# Minibinder mutations against a cyanobacterial nucleotidyl transferase domain protein

The target was a polymerase nucleotidyl transferase domain-containing protein from Cyanobacteriota, possibly a single domain of it. The site centred on a helix bearing exposed hydrophobic side chains at one end and polar and charged ones farther along, with loops on either side.

Target sequence: MPPSLHKGGHKVHTPHTEQIRSDLVSAAPPSSIRERLAALRPDVLELAHRHGASNLRVYGSIATGLEHESSDLDLLVDLSPEHSLLGVISLRQDLEDLLGCSVDVTEETSLHPLIRDEILGQAVVL

Starting design, a 73-residue minibinder: MSRIVYVLATLTYPSRKRERTETGIAKAEVDENDNIIRFIINGLLPQLYDEDLGLVIKRGYRTIRVDRYRVLN

Co-folded model of the target and the binder:
């Protein structure tokens, strides 16, 4: 029962009449976390701004190129002085919905001192 | 009469791969007996709901369970 594309008859089908032009209905391959982050960067920055977060940087497997499909996105941020735990939790949850991956949001001052220089050295500005 | 305070709260919430538990400072409105009336986050007023598992904060379809809290003075 193939979709007809219609039937129709008419002028210009290419069957060509398979109209749902394949290019319009072909799903792109699932994108990587890196590709989604690049494509959605403006939305990520706006969402972070609404939650009082700035200076977003990526670290961890995404920053070092060792990511796989189930990797977390690790973000380092600056938070306003008035931030609260619920605000940070809300930002993480909203970013997970936007990006379709697990997201961790960490403030620079919360990094363990023993790993802080390493994380800052690998971090890539978003 | 109610008042706005900071609380030290332990919260548990879903993430995509796991449930997370974190303790930290949250802003809340409390009654005269220090019972939380609502939490305050960036202009959002999440619902506070009492369930068999304790207090629950709802943000749309997402939930955050309040495991424990203490008002800070």
């Amino acid at each position: 029962m193939p979709p007809s594309l219609h039937k129709g008859g008419h002028k210009v089908h290419t069957p060509h009449t398979e109209q749902i032009r394949s290019d319009l209905v072909s799903a792109a391959p699932p994108s990587s976390i890196r590709e989604r982050l690049a494509a959605l960067r403006p939305d990520v920055l706006e969402l972070a701004h609404r939650h009082g977060a700035s200076n977003l940087r990526v670290y961890g497997s995404i920053a070092t190129g060792l990511e796989h499909e189930s990797s977390d996105l690790d973000l380092l941020v600056d938070l306003s002085p008035e931030h609260s735990l619920l605000g940070v939790i809300s930002l993480r949850q909203d970013l997970e919905d936007l990006l379709g991956c697990s997201v961790d949001v960490t403030e620079e001052t919360s990094l363990h001192p023993l790993i802080r220089d390493e994380i800052l050295g690998q971090a890539v500005v978003l | 009469m109610s008042r706005i305070v900071y609380v030290l709260a332990t919260l548990t919430y879903p993430s995509r791969k796991r449930e997370r538990t974190e303790t930290g400072i949250a802003k809340a409105e409390v009654d005269e007996n220090d019972n939380i009336i609502r939490f305050i986050i960036n202009g959002l007023l999440p619902q506070l709901y009492d369930e068999d598992l304790g207090l629950v904060i709802k943000r749309g379809y997402r939930t955050i369970r309040v495991d424990r809290y203490r008002v800070l003075n």

All structures and changes in binding were computed, and none was confirmed by measurement. Each candidate was made from, and compared with, the best design so far, called the working design. Mutated residues always belong to the binder.

## Candidate 1

The mutations were Tyr13 to Gln, Phe39 to Glu and Ile40 to Ser. Tyr13, in the first strand, had rested against target Ile89 and Gln93 and hydrogen-bonded to Arg92. In the third strand, Phe39 had covered target Leu86, and Ile40 had grazed Ser84.

The candidate was a far poorer predicted binder, with no reliable pose. Replacing aromatic rings with polar groups probably left the helix's hydrophobic face poorly covered.

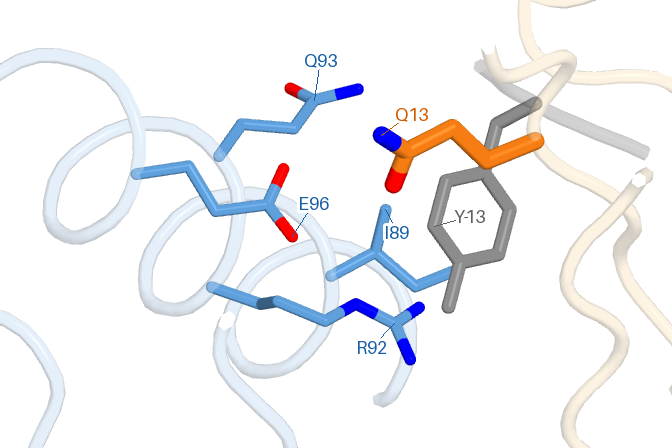
Tyr13 to Gln near target Ile89, Arg92, Gln93 and Glu96, with the old side chain gray, the new one orange and target residues blue. These views use one predicted model apiece and draw its polar contacts as dashes; the description keeps to bonds found in a majority of the models.

## Candidate 2

Thr23 to Pro was combined with Phe39 to Ile and Arg59 to Glu. Thr23 had brushed target Leu85, and Phe39 had met Leu86. From the fourth strand, Arg59 had hydrogen-bonded to target Ser90 and Gln93 and formed a salt bridge with Asp94.

A much poorer predicted binder resulted, and it could not be placed confidently. Glutamate may have repelled target Asp94, while proline could have disturbed the second strand.

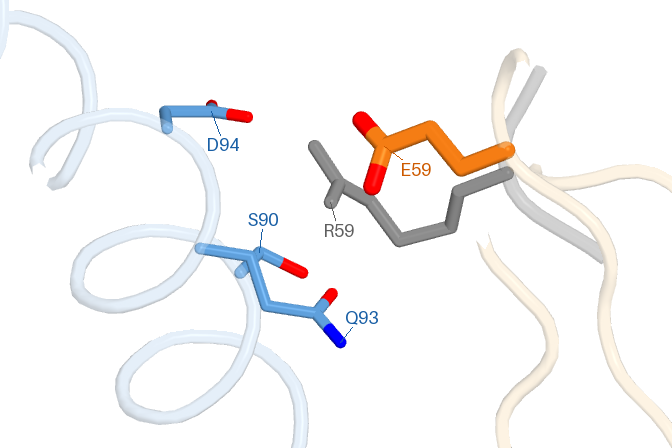
Arg59 to Glu, overlaid on the earlier pose, with target Ser90, Gln93 and Asp94.

## Candidate 3

This candidate carried Leu11 to Glu, Arg16 to Gln, Arg18 to Lys and Tyr61 to Leu. Leu11, in the first strand, had nestled against target Leu85, Leu86 and Ile89. Among the loop residues, Arg16 had lain along target Glu96 and Gly100 to Ser102, Tyr61 had hydrogen-bonded to Asp97, and Arg18 had lacked a lasting partner.

It was a far poorer predicted binder, and its placement was uncertain. Burying a carboxylate among hydrophobic side chains was one plausible cost.

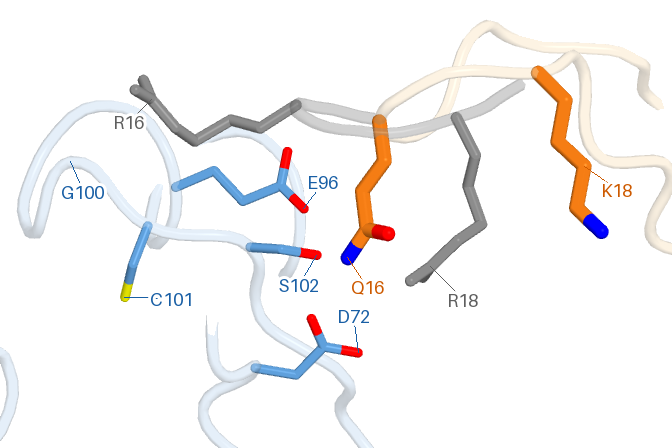
Arg16 to Gln and Arg18 to Lys, overlaid on the earlier pose, with target Asp72, Glu96 and Gly100 to Ser102.

## Candidate 4

Ala26 to Trp was the only mutation. The alanine, in the second strand, had made slight contact with target Ser84.

This alone gave a much poorer predicted binder with no dependable pose. The indole was probably too bulky for the space beside the start of the target helix.

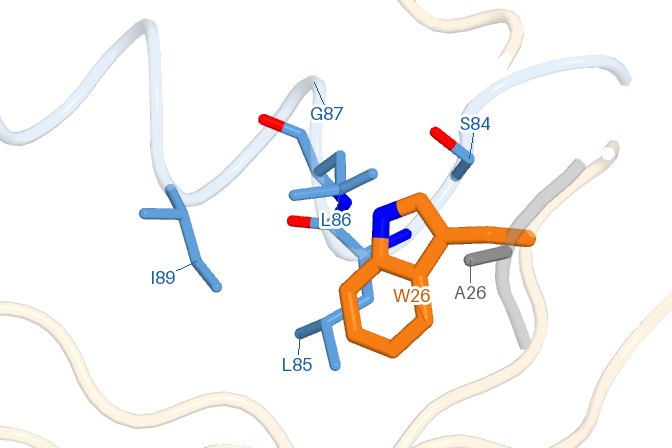
Ala26 to Trp, overlaid on the earlier pose, with target Ser84 to Gly87 and Ile89.

## Candidate 5

Ser15 to Tyr came with Arg18 to Val and Ile40 to His. Ser15, in a loop, had hydrogen-bonded to target Glu96. Arg18 had held no steady contact, and Ile40 had skimmed target Ser84.

The candidate was a poorer predicted binder. Tyr15 leaned on target Arg92, while Val18 and His40 contacted about as little as their predecessors. Losing the serine's hydrogen bond, along with a salt bridge from binder Arg20 to target Asp104, may have outweighed the new packing.

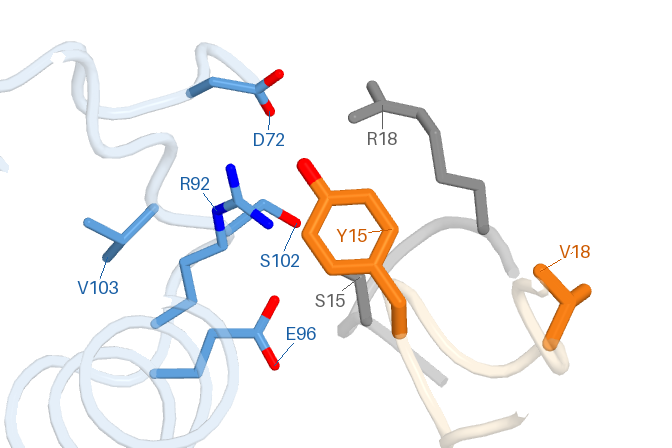
Ser15 to Tyr and Arg18 to Val, with target Asp72, Arg92, Glu96, Ser102 and Val103.

## Candidate 6

The mutations were Pro14 to Thr, Arg16 to Asn, Ile25 to Asp and Arg62 to Tyr. Pro14, Arg16 and Ile25 had made backbone hydrogen bonds with target Gln93, Glu96 and Leu85, respectively. Arg62, in the fifth strand, had bonded to the backbone of target Gln93 and paired with Asp97.

Predicted binding was essentially unchanged, and the starting design stayed in place. The backbone bonds survived, as suits contacts that depend little on the side chain. Asn16 hydrogen-bonded to target Ser102 but covered less of that loop, and Tyr62 engaged both Gln93 and Asp97. Gains and losses may have cancelled.

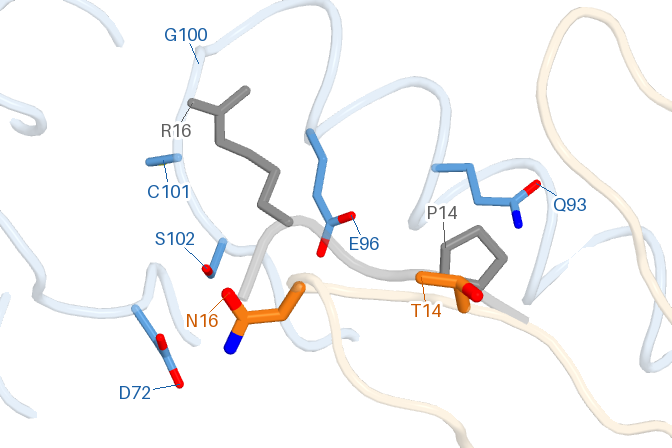
Arg16 to Asn and Pro14 to Thr, with target Asp72, Gln93, Glu96 and Gly100 to Ser102.

## Candidate 7

Leu11 to Phe, Ser15 to Glu, Ile57 to Val and Arg62 to Leu were made together. Leu11 and Ile57 had shared target Leu86, Ser15 had bonded to Glu96, and Arg62 had engaged Gln93 and Asp97.

The result was a far poorer predicted binder without a trustworthy pose. Glu15 could have repelled target Glu96, and Leu62 offered no side-chain hydrogen bonding.

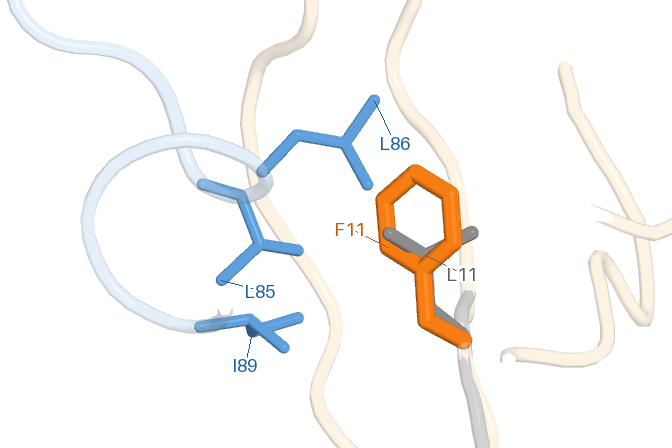
Leu11 to Phe, overlaid on the earlier pose, with target Leu85, Leu86 and Ile89.

## Candidate 8

Arg62 to Tyr was made alone. The arginine had lain against target Gln93, bonded to its backbone and formed a salt bridge with Asp97.

This was a better predicted binder and became the working design. Tyr62 kept the Gln93 contacts and both packed against and hydrogen-bonded to Asp97, although binder Ile64 eased away from target Ile89. A rigid ring with a polar tip apparently suited this spot better than a flexible cation. The gain also suggested that the other mutations in candidate 6 had been a net cost.

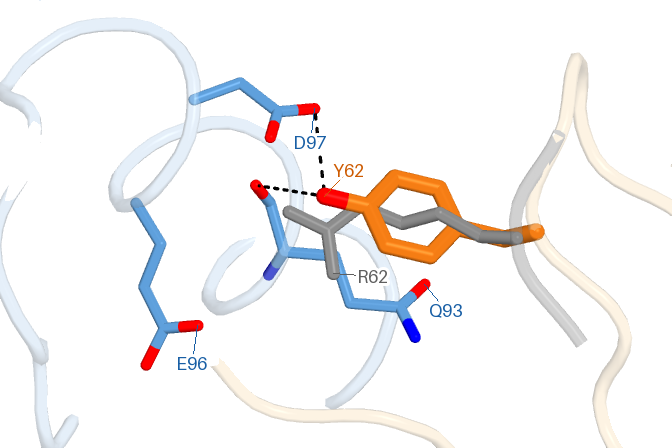
Arg62 to Tyr, with target Gln93, Glu96 and Asp97.

## Candidate 9

Leu11 to Met was joined by Arg20 to Lys and Leu45 to Val. Leu11 had contacted target Leu85 and Ile89. Arg20, in the second strand, had sat near the like-charged target Arg92, and Leu45 had lacked a steady partner.

A better predicted binder emerged, and all three mutations were carried forward. Met11 kept the hydrophobic contacts, Lys20 just reached target Val103, and Val45 found no partner. Relief of repulsion from target Arg92 may have helped, but no mutation was tested separately.

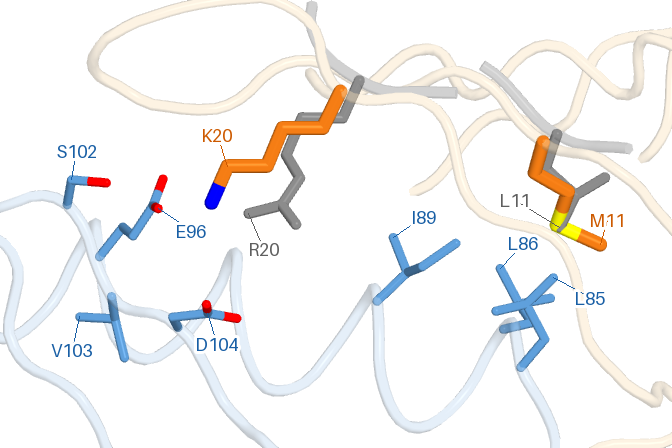
Leu11 to Met and Arg20 to Lys, with target residues including Leu85, Ile89 and Val103.

## Candidate 10

The mutations were Met11 to Gln, Tyr13 to Leu, Arg59 to Gln and Tyr62 to Ser. Met11 and Tyr13 had covered target Ile89, while Arg59 and Tyr62 had bonded to Gln93 and to Asp94 and Asp97, respectively.

The candidate was a much poorer predicted binder and had no well-defined pose. Packing and polar contacts were probably weakened together along the helix.

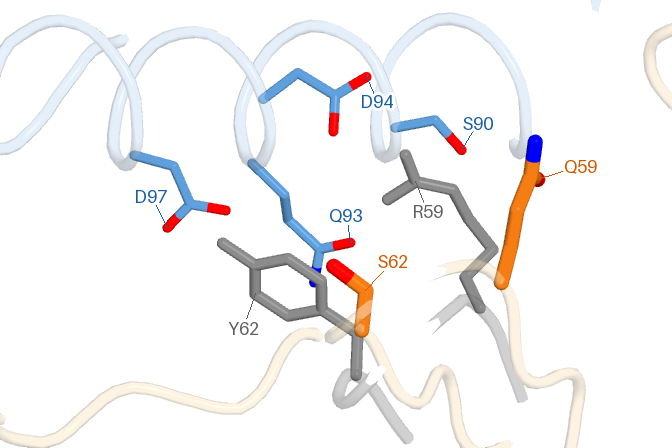
Arg59 to Gln and Tyr62 to Ser, overlaid on the earlier pose, with target Ser90, Gln93, Asp94 and Asp97.

## Candidate 11

This candidate combined Ile25 to Val, Arg38 to Ala, Ile41 to Ser and Leu53 to Lys. Ile25 had paired backbones with target Leu85, and Ile41, in a loop, had pressed against Leu86 and Gly87. Arg38 and Leu53 had made no persistent contact.

It was a better predicted binder and became the working design. Val25 retained the backbone bond, Ser41 hydrogen-bonded to the backbone of target Gly87, and binder Asn42 settled against target His51. Ala38 and Lys53 made no steady contact. The small serine may have let its loop seat more closely, though its contribution was not isolated.

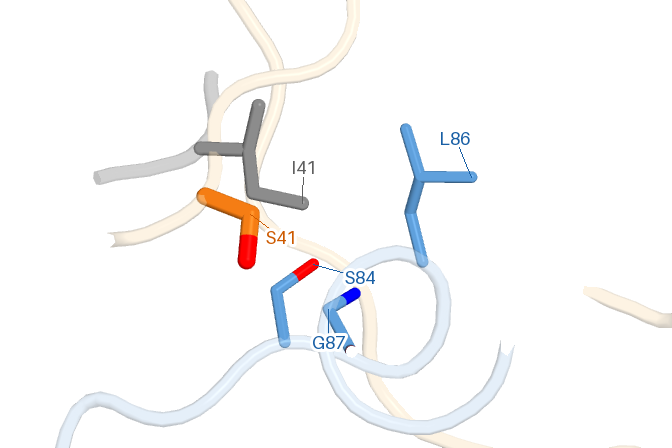
Ile41 to Ser, with target Ser84, Leu86 and Gly87.

## Candidate 12

Arg16 to Lys accompanied Ala26 to Val, Arg59 to Asp and Tyr62 to Glu. Arg16 had lain along target Glu96 and the following loop, and Ala26 had grazed Ser84 and Leu85. Arg59 and Tyr62 had bonded to target Asp94 and Asp97, respectively.

This gave a far poorer predicted binder in a shifted pose. Lys16 formed salt bridges with target Asp72 and Asp74, and Val26 met Leu86, but Asp59 lost contact and Glu62 only skimmed Gln93. The new carboxylates were probably repelled by the acidic end of the helix.

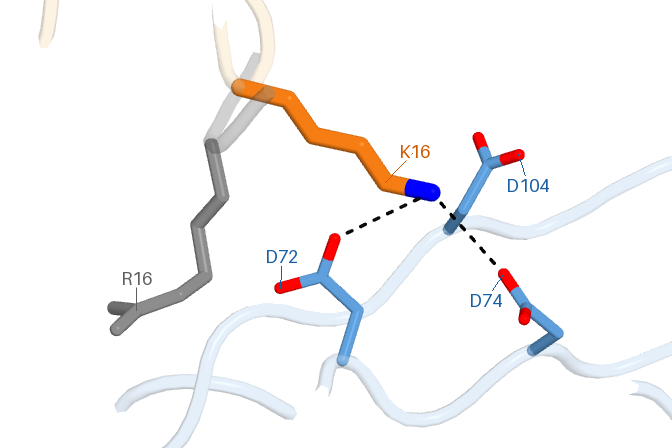
Arg16 to Lys, with the old binder overlaid on the new pose, near target Asp72, Asp74 and Asp104.

## Candidate 13

The mutations were Ala26 to Leu, Phe39 to Val, Ser41 to Leu and Ile64 to Tyr. Ser41 had bonded to target Gly87. Contact had been light between Ala26 and target Leu85, and between Phe39 or Ile64 and target Leu86.

The candidate was a much poorer predicted binder. Leu26, Leu41 and Tyr64 all pressed on target Leu86, and Tyr64 bonded to Gln93. However, the Gly87 bond vanished, binder Met11 left target Ile89, and binder Ser15 released target Glu96. Added bulk may have pried these contacts apart.

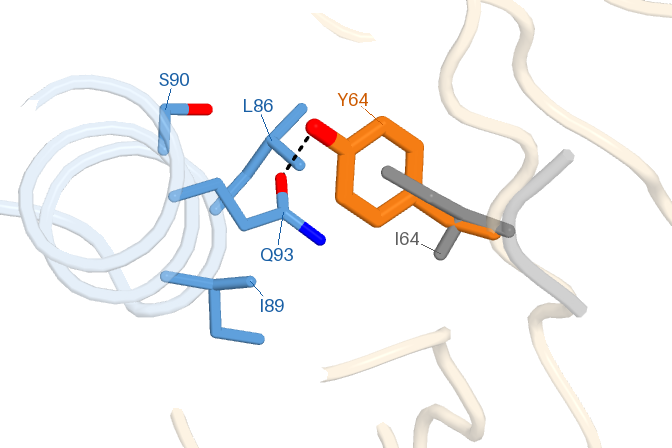
Ile64 to Tyr, with the old binder overlaid on the new pose, near target Leu86, Ile89, Ser90 and Gln93.

## Candidate 14

Ala9 to Tyr, Ser15 to His and Tyr62 to Leu were introduced together. Ala9, in the first strand, had brushed target Leu85. Ser15 had bonded to target Glu96, and Tyr62 to Gln93 and Asp97.

A far poorer predicted binder resulted, with no credible placement. Crowding at position 9 and removal of the hydroxyls at 15 and 62 were both possible causes.

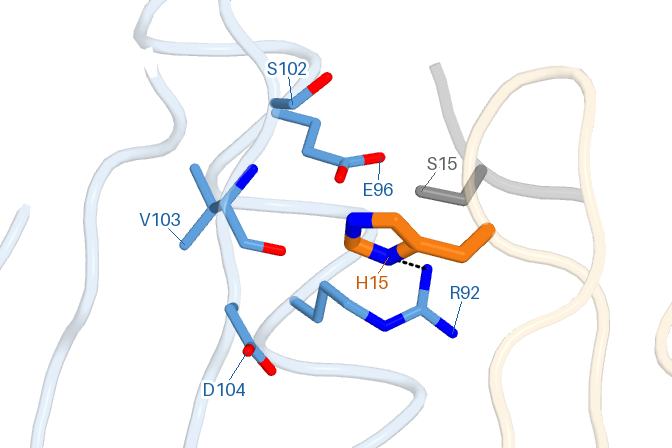
Ser15 to His, with target Arg92, Glu96 and Ser102 to Asp104.

## Candidate 15

This candidate carried Tyr13 to Ile, Arg16 to Gln and Tyr62 to Phe. Tyr13 had contacted target Ile89 and Arg92, Arg16 had followed the loop beyond Glu96, and Tyr62 had bonded to Gln93 and Asp97.

It was a much poorer predicted binder whose pose remained unresolved. Neither isoleucine nor phenylalanine could supply a tyrosine's side-chain hydrogen bonds, which may have mattered.

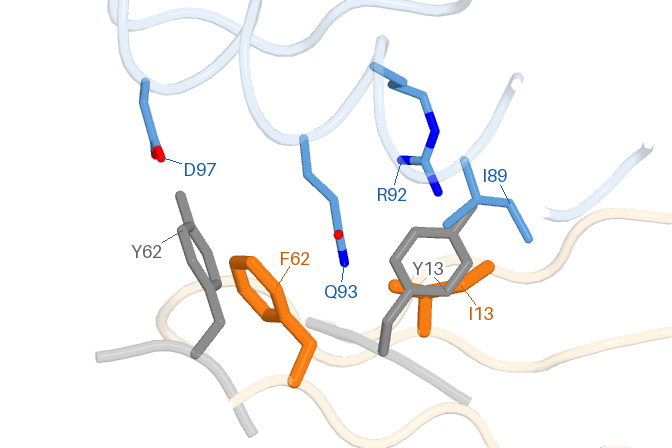
Tyr13 to Ile and Tyr62 to Phe, with target Ile89, Arg92, Gln93 and Asp97.

## Candidate 16

The mutations were Tyr13 to Ala, Pro14 to Lys, Lys17 to Arg and Ile40 to Thr. Tyr13 had met target Ile89 and Arg92, while Pro14 and Ile40 had made backbone bonds to Gln93 and Ser84, respectively. Lys17, in a loop, had bonded to target Ser70 and paired with Asp72.

The candidate was a far poorer predicted binder and lacked a reliable pose. Removing the Tyr13 ring was a plausible cause, as every replacement there accompanied a large loss, though always alongside other mutations.

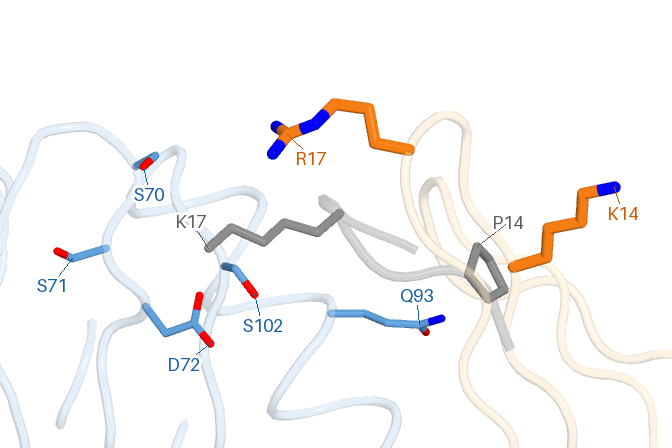
Lys17 to Arg and Pro14 to Lys, overlaid on the earlier pose, with target Ser70 to Asp72, Gln93 and Ser102.

## What the predictions favored

Candidate 11, which inherited the mutations of candidates 8 and 9, was the best design. It was a far better predicted binder than the start and had a confidently modelled interface.

Final design: MSRIVYVLATMTYPSRKREKTETGVAKAEVDENDNIIAFISNGLVPQLYDEDKGLVIKRGYYTIRVDRYRVLN

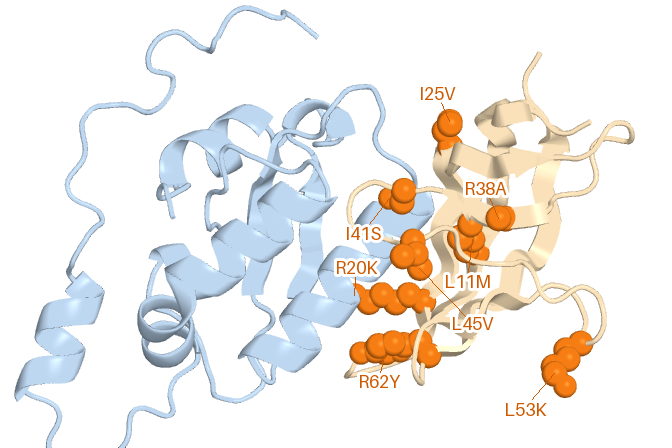
The final complex, with the target pale blue, the binder pale orange and side chains differing from the start as orange spheres.

At target Leu85, Leu86 and Ile89, the predictions favored moderately sized hydrophobic partners such as binder Met11, Leu44 and Ile57, with Tyr13 reaching from target Ile89 to Arg92. Small binder residues, Ala26 and Ser41, suited the start of the helix, and the binder's loop at 42 to 44 extended the interface to target Arg50 and His51.

The polar end favored hydrogen-bond donors: binder Arg59 for target Ser90, Gln93 and Asp94, Tyr62 for Gln93 and Asp97, and Ser15 for Glu96. Binder Arg16 and Lys17 held the neighboring target loops, and Glu22 complemented target Arg92.

The predictions disfavored acidic residues facing the target's carboxylates, polar residues at binder position 11, loss of Tyr13 and extra bulk at position 26. Only the benefit of Tyr62 and the cost of Trp26 were isolated; the other preferences were inferred from contacts and combined mutations.